# Fitting an antibody to the helical surface of Fumarase D

The surface this antibody covers on Fumarase D, a protein from Enterobacterales, is mostly helical, with some stretches of loop. It mixes nonpolar side chains with polar and charged groups.

Target sequence: MRMSEIETNQDIYHDACFVAGMCCMKLASEGGEINRERLAIELMRLLGTLIEKREECPPSLLFAIEQLRGEPDDEVGGESY

Starting antibody Fv, heavy and light variable domains: VH: QVQLQQSRAELARPGASVKMSCKASGYTFTLYPIQWVKQRPGQALEWIGYIRPANGRTKNNQKFKDKATLTADKSSSTAYMQLSSLTSDDSAVYYCARASGHRDYWGQGTTLTVSS VL: DIVLTQSPAILSVTPGDSVSLSCRASQSIRVMIHWYQQRSHESPRLLITYKTLRASGIPSRFSGNGSGTDFTLNINSVETEDFGMYFCQQTLSYPYTFGGGTKLEIK

This is the structural model for those sequences.
Amino acid sequence: MRMSEIETNQDIYHDACFVAGMCCMKLASEGGEINRERLAIELMRLLGTLIEKREECPPSLLFAIEQLRGEPDDEVGGESY
Amino acid sequence: QVQLQQSRAELARPGASVKMSCKASGYTFTLYPIQWVKQRPGQALEWIGYIRPANGRTKNNQKFKDKATLTADKSSSTAYMQLSSLTSDDSAVYYCARASGHRDYWGQGTTLTVSS
Amino acid sequence: DIVLTQSPAILSVTPGDSVSLSCRASQSIRVMIHWYQQRSHESPRLLITYKTLRASGIPSRFSGNGSGTDFTLNINSVETEDFGMYFCQQTLSYPYTFGGGTKLEIK
Repeated sequence: MRMSEIETNQDIYHDACFVAGMCCMKLASEGGEINRERLAIELMRLLGTLIEKREECPPSLLFAIEQLRGEPDDEVGGESY
Repeated sequence: QVQLQQSRAELARPGASVKMSCKASGYTFTLYPIQWVKQRPGQALEWIGYIRPANGRTKNNQKFKDKATLTADKSSSTAYMQLSSLTSDDSAVYYCARASGHRDYWGQGTTLTVSS
Repeated sequence: DIVLTQSPAILSVTPGDSVSLSCRASQSIRVMIHWYQQRSHESPRLLITYKTLRASGIPSRFSGNGSGTDFTLNINSVETEDFGMYFCQQTLSYPYTFGGGTKLEIK
């Protein structure tokens, strides 16, 4: 899959959903719990693999990581609760 | 084209509050966090925190916990930062930024000068 | 907080020289390091993200490498537009932190 062109925000969002969905299906096949933390970890592992192998990374993978990783604490409006 | 347009320079007295804005255009505002960064003259960048416009959740650098309040208005695609109890140490340029993938977008900066 | 230490603080070079800028983290930040350039009176601009990934539109003379704690930004054949400040940033843990910067200046 090639991600070399400049894409609209909608295209990047849809591709990010695809990558996240693939990671969800992988976690499901392994029988473990699927949650935000586990999904973010799988996406980060994929990123690390791509960096080690070839230095190219789809913009959608980075977008997915940035959406899912680093979840704020359990409060709304600026503070850890 | 993605743009982050920040509000004009502010001049304030010690003890006051200011609220600066960062208006986003050219992308879906709710898909990306907006980050805020402080830079005092000749100094390094400091991360203040970010806000997720979709749900209003924030993560703040503890150093700025009682100093900076981050909000966002989805209807106007605008993020805000309010700085309170101003001192001369708050004099700086403040940037908003959206970073994603292989691209980043920065506002032009809002200069705050706090003087007696 | 994770401390990022950049060295040298000032690097004086002639256009055409190749240089390396160092950023060391106080603990492993894995690949979560990003490099920014800031020219005088401008906003920062992303050069390298996630250790090695060049940002959109960044010339190939810029490259990044490193380990989990020792990172390098390389500029092969410095051009006149490259003079300015360079900052590293980690995004592994909150708060995100920046290094103190390296000023690249003309000799």

Numbering runs sequentially along each chain. All structures and outcomes here are computed predictions, not measurements. Each mutant is made from, and compared with, the best design so far, called the working design.

## CDR-L2 and the third loop of each chain

Problem: Light Leu53 rests against target Cys57 and Leu62. What does an aromatic ring do here, in light Leu53→Phe?

Solution: Predicted binding is about the same, so leucine stays. The ring keeps target Cys57 and trades Leu62 for Ile51, Glu55 and Glu56, suggesting an even exchange.

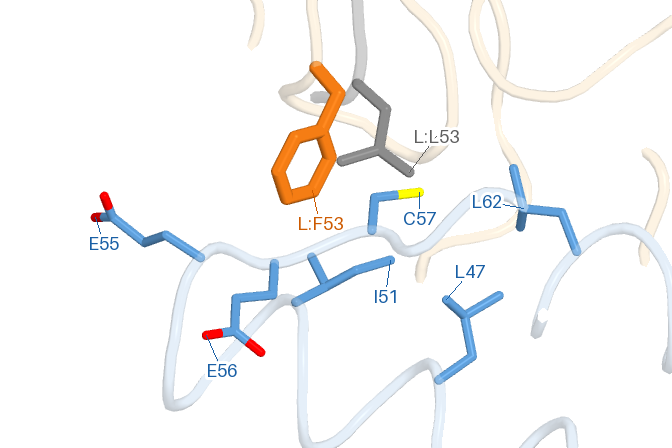
Light Leu53→Phe, with the old side chain gray, the new one orange, and target residues including Ile51, Cys57 and Leu62 blue. Here and below, any dashes link polar atoms that lie close in one sampled model; only those that persist from model to model count as bonds in the text.

Problem: Heavy Ser100 grazes target Phe63 and Glu66, and light Tyr94 brushes target Gly70. How do heavy Ser100→Tyr and light Tyr94→His fare together?

Solution: Predicted binding is weaker, and both are dropped. The mutant cannot be placed reliably on the target, so contacts offer no explanation, and neither replacement can be singled out.

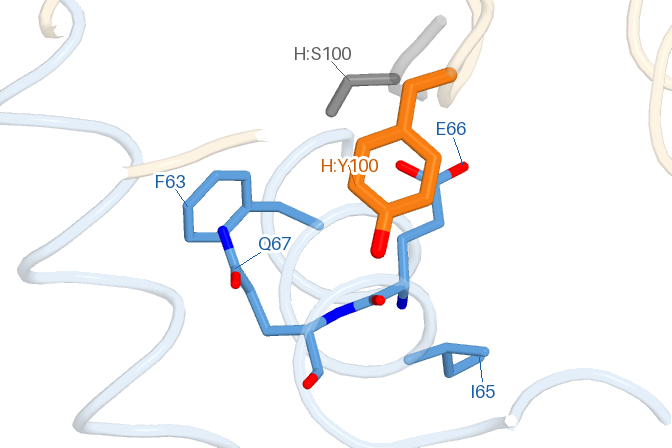
Heavy Ser100→Tyr, overlaid on the earlier pose near target Phe63 and Glu66.

Problem: Light Thr91 hydrogen-bonds through its backbone to target Arg69. What if light Thr91→Gln accompanies heavy Ser100→Val, at the serine skimming target Phe63 and Glu66?

Solution: The pair weakens predicted binding and is set aside. With no dependable bound structure, the cause could lie in either replacement or both.

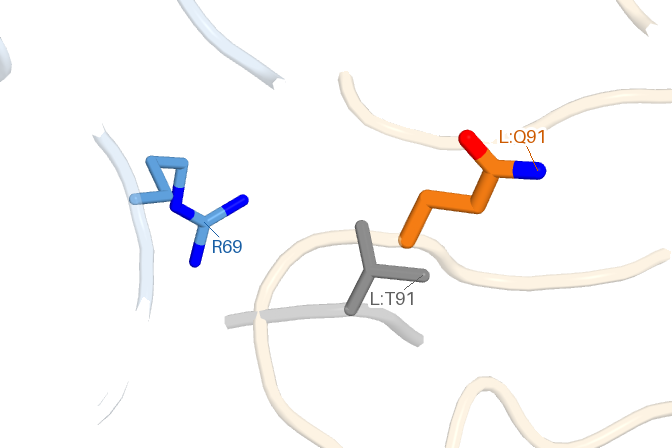
Light Thr91→Gln beside target Arg69.

## Around the target's Glu66 and Leu47 helices

Problem: Heavy Pro33, in CDR-H1, has no consistent contact with the target. What follows from heavy Pro33→Lys?

Solution: Predicted binding is stronger, and lysine joins the working design. It hydrogen-bonds to the backbone of target Glu66, while heavy Arg52 loses its bond there and heavy Arg57 eases away from target Pro72. Lysine probably helps by offering a long-reaching hydrogen-bond donor, which proline lacks.

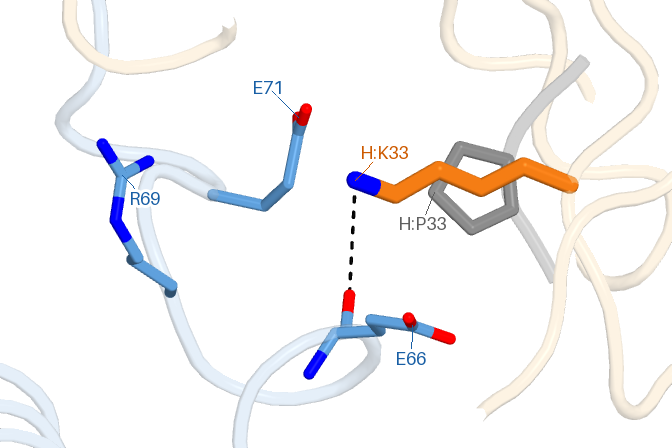
Heavy Pro33→Lys with target Glu66, Arg69 and Glu71.

Problem: Light Tyr50 lies against target Leu47 and Leu62. How does this nonpolar patch respond to light Tyr50→Trp?

Solution: Tryptophan gives weaker predicted binding, so tyrosine remains. No trustworthy placement emerges. The larger ring may fit poorly against the leucines, but that is conjecture.

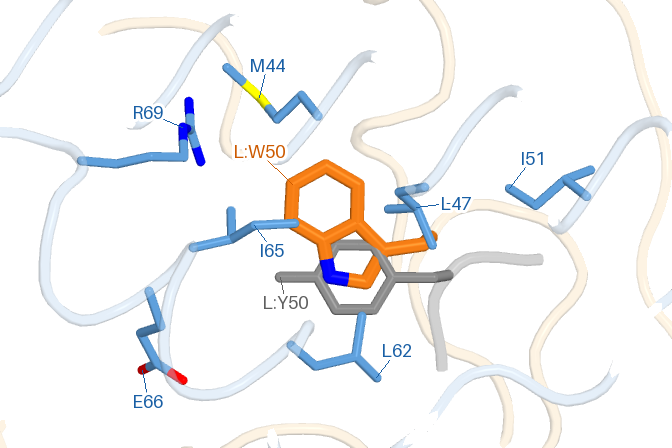
Light Tyr50→Trp among target residues including Leu47, Leu62 and Ile65.

Problem: Light Val31 touches target Ile51. What happens with the similarly shaped but more polar side chain of light Val31→Thr?

Solution: Predicted binding hardly moves, and valine is retained. Threonine only skims target Met44, while light Leu53 picks up target Ile51, perhaps compensating for the lost contact.

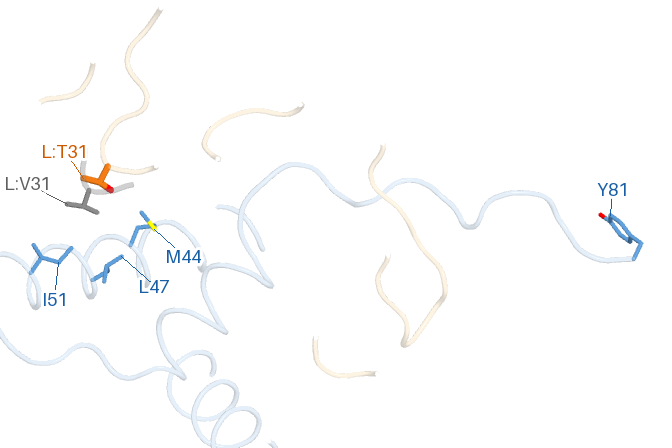
Light Val31→Thr near target Met44, Leu47 and Ile51.

## CDR-H1 and CDR-H2

Problem: Heavy Leu31 contacts target Tyr13 and bonds through its backbone to target Gln67. Heavy Arg52 sits near the like-charged target Arg36, hydrogen-bonds to the Gln67 backbone, and lies against target Glu71 in a salt bridge. What comes of heavy Leu31→Phe with heavy Arg52→Tyr?

Solution: Predicted binding is far weaker, and neither is kept. The bound arrangement is uncertain. Tyrosine cannot form arginine's salt bridge, a plausible cost, although the phenylalanine may also contribute.

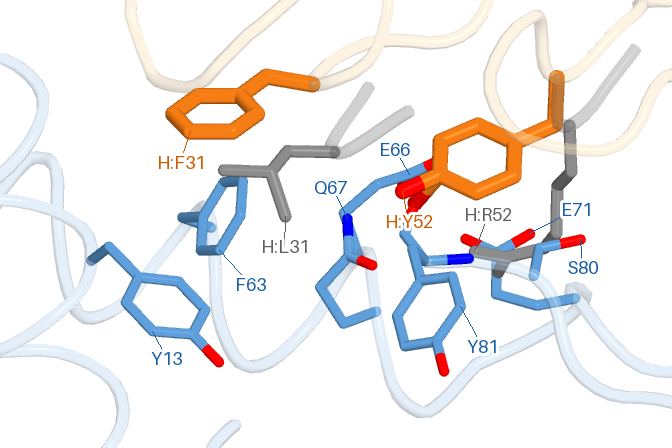
Heavy Arg52→Tyr and Leu31→Phe with target Tyr13, Phe63, Gln67 and Glu71.

Problem: Heavy Arg57 now just reaches target Pro72. Does heavy Arg57→Lys, which preserves the positive charge, make a difference?

Solution: Predicted binding stays roughly level, so arginine stays too. Lysine finds no lasting partner. As the antibody shifts, light Val31 gains target Leu47, light Leu53 gains target Ile51 and Glu56, and light Met32 leaves target Arg69. Heavy position 57 appears peripheral.

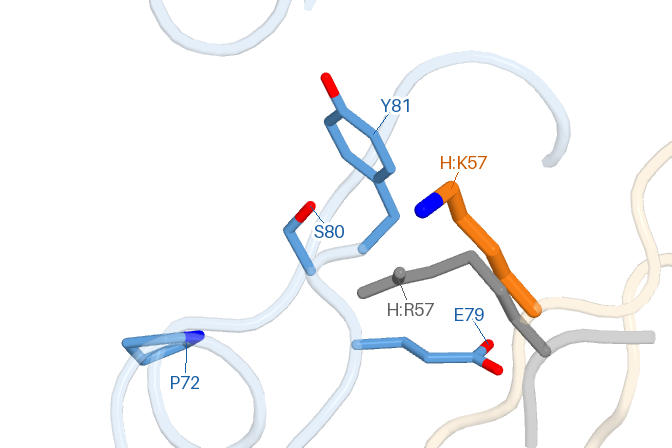
Heavy Arg57→Lys near target Pro72, Glu79 and Tyr81.

## CDR-L1 and CDR-H3

Problem: Light Val31 still leans on target Ile51. What does a larger nonpolar group, light Val31→Phe, do?

Solution: It makes predicted binding stronger and is carried forward. The ring spreads over target Met44, Leu47, Gly48 and Ile51. Glycine has no side chain, so it likely leaves a hollow on this helix that phenylalanine can cover and that valine and threonine are too short to fill.

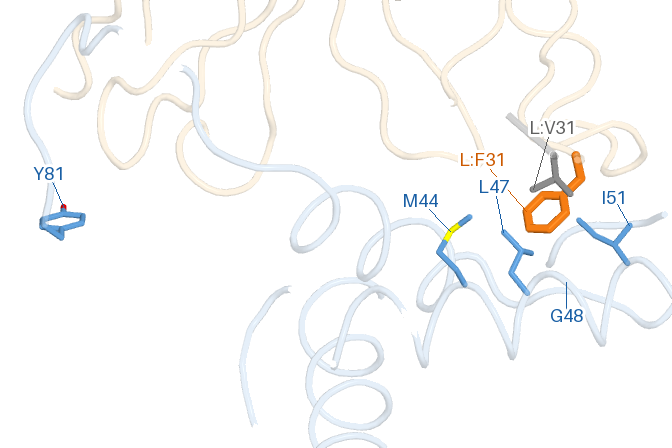
Light Val31→Phe with target Met44, Leu47, Gly48 and Ile51.

Problem: Heavy Ser100 has no persistent target contact in the working design. With the acidic target Glu66 nearby, what is the effect of heavy Ser100→Lys?

Solution: There is little change in predicted binding, and serine is kept. Lysine only brushes Glu66, with no salt bridge. Opposite charges need not pair simply because they are neighbours.

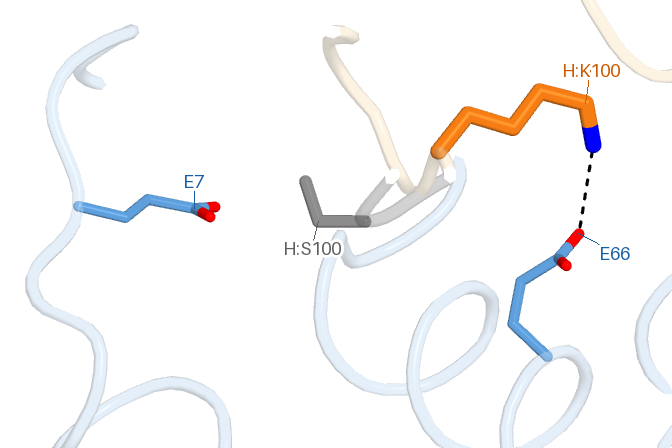
Heavy Ser100→Lys with target Glu7 and Glu66.

## Along the target from Cys57 to Gln67

Problem: Heavy Tyr32 hydrogen-bonds to target Asn9 and presses against target Phe63. What happens when heavy Tyr32→Gly removes the side chain?

Solution: Stronger predicted binding brings glycine into the working design. The antibody repositions, and the backbone bond to target Gln67 passes from heavy Leu31 to Gly32. Heavy Lys33 switches from the backbone of target Glu66 to that of Arg69, which heavy Arg52 also engages, and heavy His102 bonds to the target Cys57 backbone. Glycine's small size or flexibility may permit this seating.

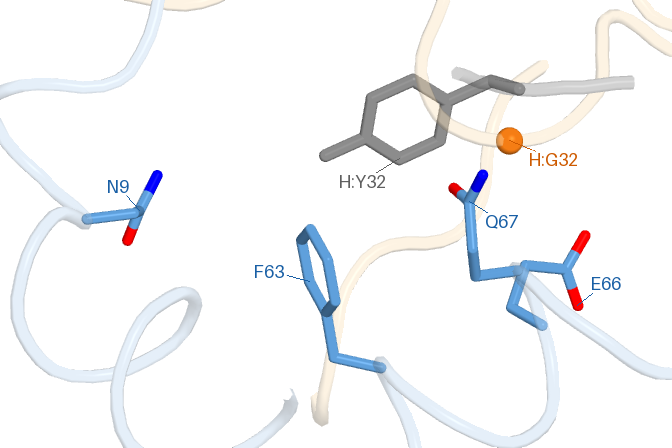
Heavy Tyr32→Gly with target Asn9, Phe63 and Gln67.

Problem: Light Leu53 now meets target Ile51, Cys57 and Leu62. Does moving its branch point, through light Leu53→Ile, matter?

Solution: Predicted binding is essentially unchanged, and leucine remains. Isoleucine holds Cys57 and Leu62 but loses Ile51. In a shifted pose, heavy Lys33 forms a salt bridge with target Glu66 and heavy Ser100 meets target Phe63, while the bonds from heavy His102 to target Cys57 and light Leu92 to target Arg69 disappear. These changes may cancel.

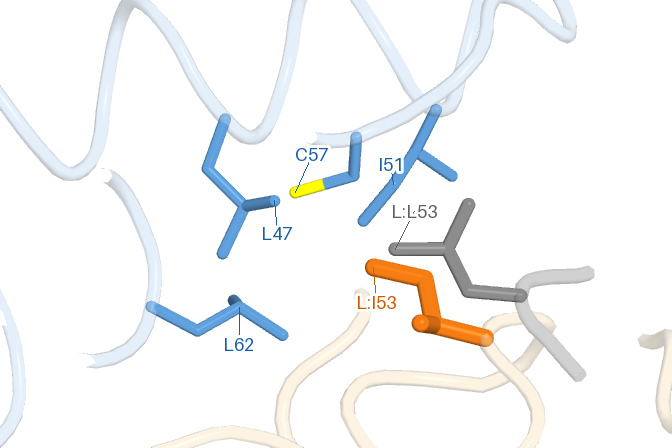
Light Leu53→Ile beside target Ile51, Cys57 and Leu62.

Problem: Heavy Gly32 bonds through its backbone to target Gln67. How does a small polar side chain, heavy Gly32→Ser, compare?

Solution: Predicted binding becomes weaker, so glycine is retained. Serine only grazes target Phe63 and Gln67, and the antibody moves. Heavy Leu31 and Lys33 recover their earlier bonds and heavy Ser100 meets Phe63, but heavy His102 loses target Cys57 and Leu62. Even a small side chain seems to disturb the seating that glycine allows.

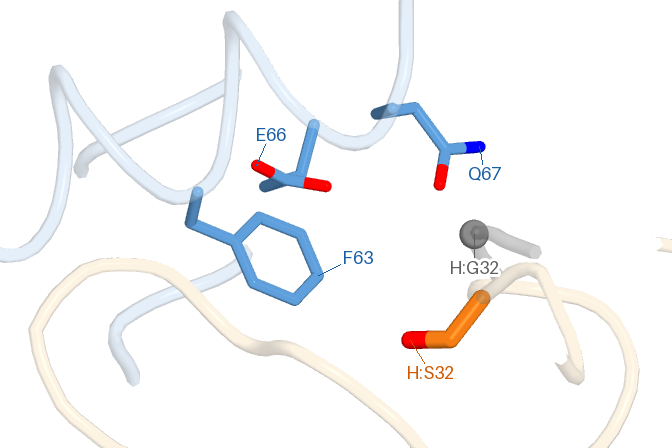
Heavy Gly32→Ser with target Phe63, Glu66 and Gln67.

## CDR-H1 and CDR-L1

Problem: Heavy Gly26 has no regular partner on the target. What does heavy Gly26→Lys change?

Solution: Predicted binding is much as before, and the replacement is not adopted. The pose adjusts and heavy Arg52 gains a bond to the target Glu66 backbone, but lysine itself seems too distant to engage.

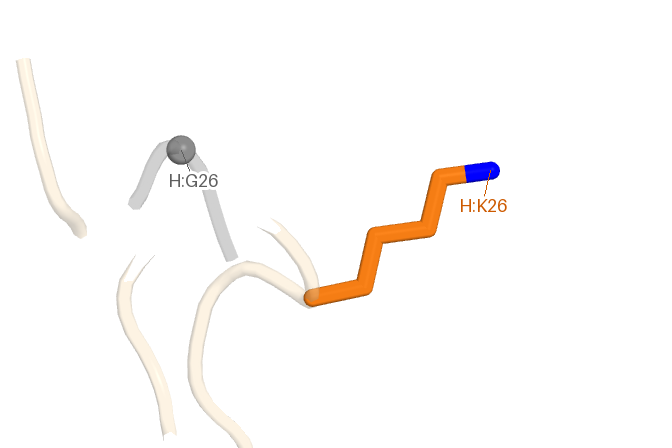
Heavy Gly26→Lys, with the earlier antibody overlaid on the new pose and no target residue near enough to draw.

Problem: Heavy Leu31 sits against target Tyr13, and light Met32 against target Met44. What results from combining heavy Leu31→Trp and light Met32→Leu?

Solution: This mutant has stronger predicted binding, and both replacements are kept. Tryptophan contacts target Tyr13 and Phe63, while leucine contacts target Met44 and Tyr81. Burying more aromatic surface probably helps, though the credit cannot be divided between them.

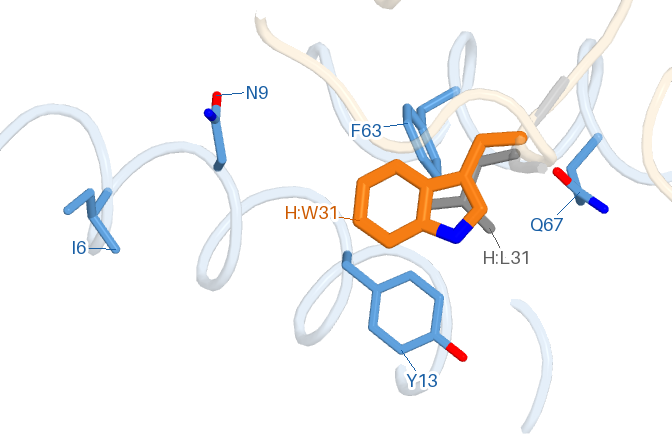
Heavy Leu31→Trp near target Tyr13, Phe63 and Gln67.

## The whole interface

The best design carries heavy Leu31→Trp, Tyr32→Gly and Pro33→Lys, with light Val31→Phe and Met32→Leu. Its predicted binding is far stronger than that of the starting antibody, and its interface is modelled with confidence.

Final sequence: VH: QVQLQQSRAELARPGASVKMSCKASGYTFTWGKIQWVKQRPGQALEWIGYIRPANGRTKNNQKFKDKATLTADKSSSTAYMQLSSLTSDDSAVYYCARASGHRDYWGQGTTLTVSS VL: DIVLTQSPAILSVTPGDSVSLSCRASQSIRFLIHWYQQRSHESPRLLITYKTLRASGIPSRFSGNGSGTDFTLNINSVETEDFGMYFCQQTLSYPYTFGGGTKLEIK

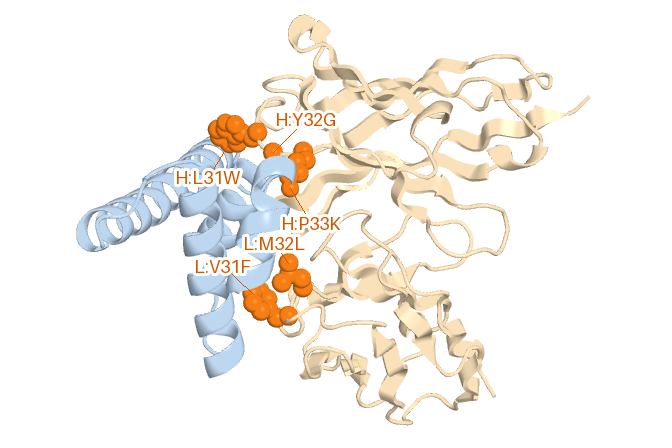
The final complex, with the target pale blue, the antibody pale orange, and side chains that differ from the start as orange spheres.

On the light chain, the predictions favor nonpolar cover for the target helix running from Met44 to Ile51, especially phenylalanine at position 31. Light Tyr50 and Leu53 extend that cover to target Leu62, and position 53 accepts phenylalanine or isoleucine about equally well. Light Leu32 and heavy Trp31, favored as a pair, reach the target's aromatic residues.

The favored polar contacts rely largely on backbone groups. Heavy Gly32 bonds to target Gln67, and the long donors of heavy Lys33 and Arg52 reach the backbone of target Arg69, a residue also held by the backbones of light Thr91 and Leu92. Heavy His102 engages target Cys57, Pro59 and Leu62, while heavy Tyr50, heavy Lys59 and light Tyr94 gather around target Glu71.

The predictions argue against tyrosine or serine at heavy position 32 and tryptophan at light position 50. They also suggest caution in replacing heavy Arg52, light Thr91 or light Tyr94, although each is changed only in a double mutant. Lysine at heavy position 26, 57 or 100, where it finds no firm partner, brings no predicted gain.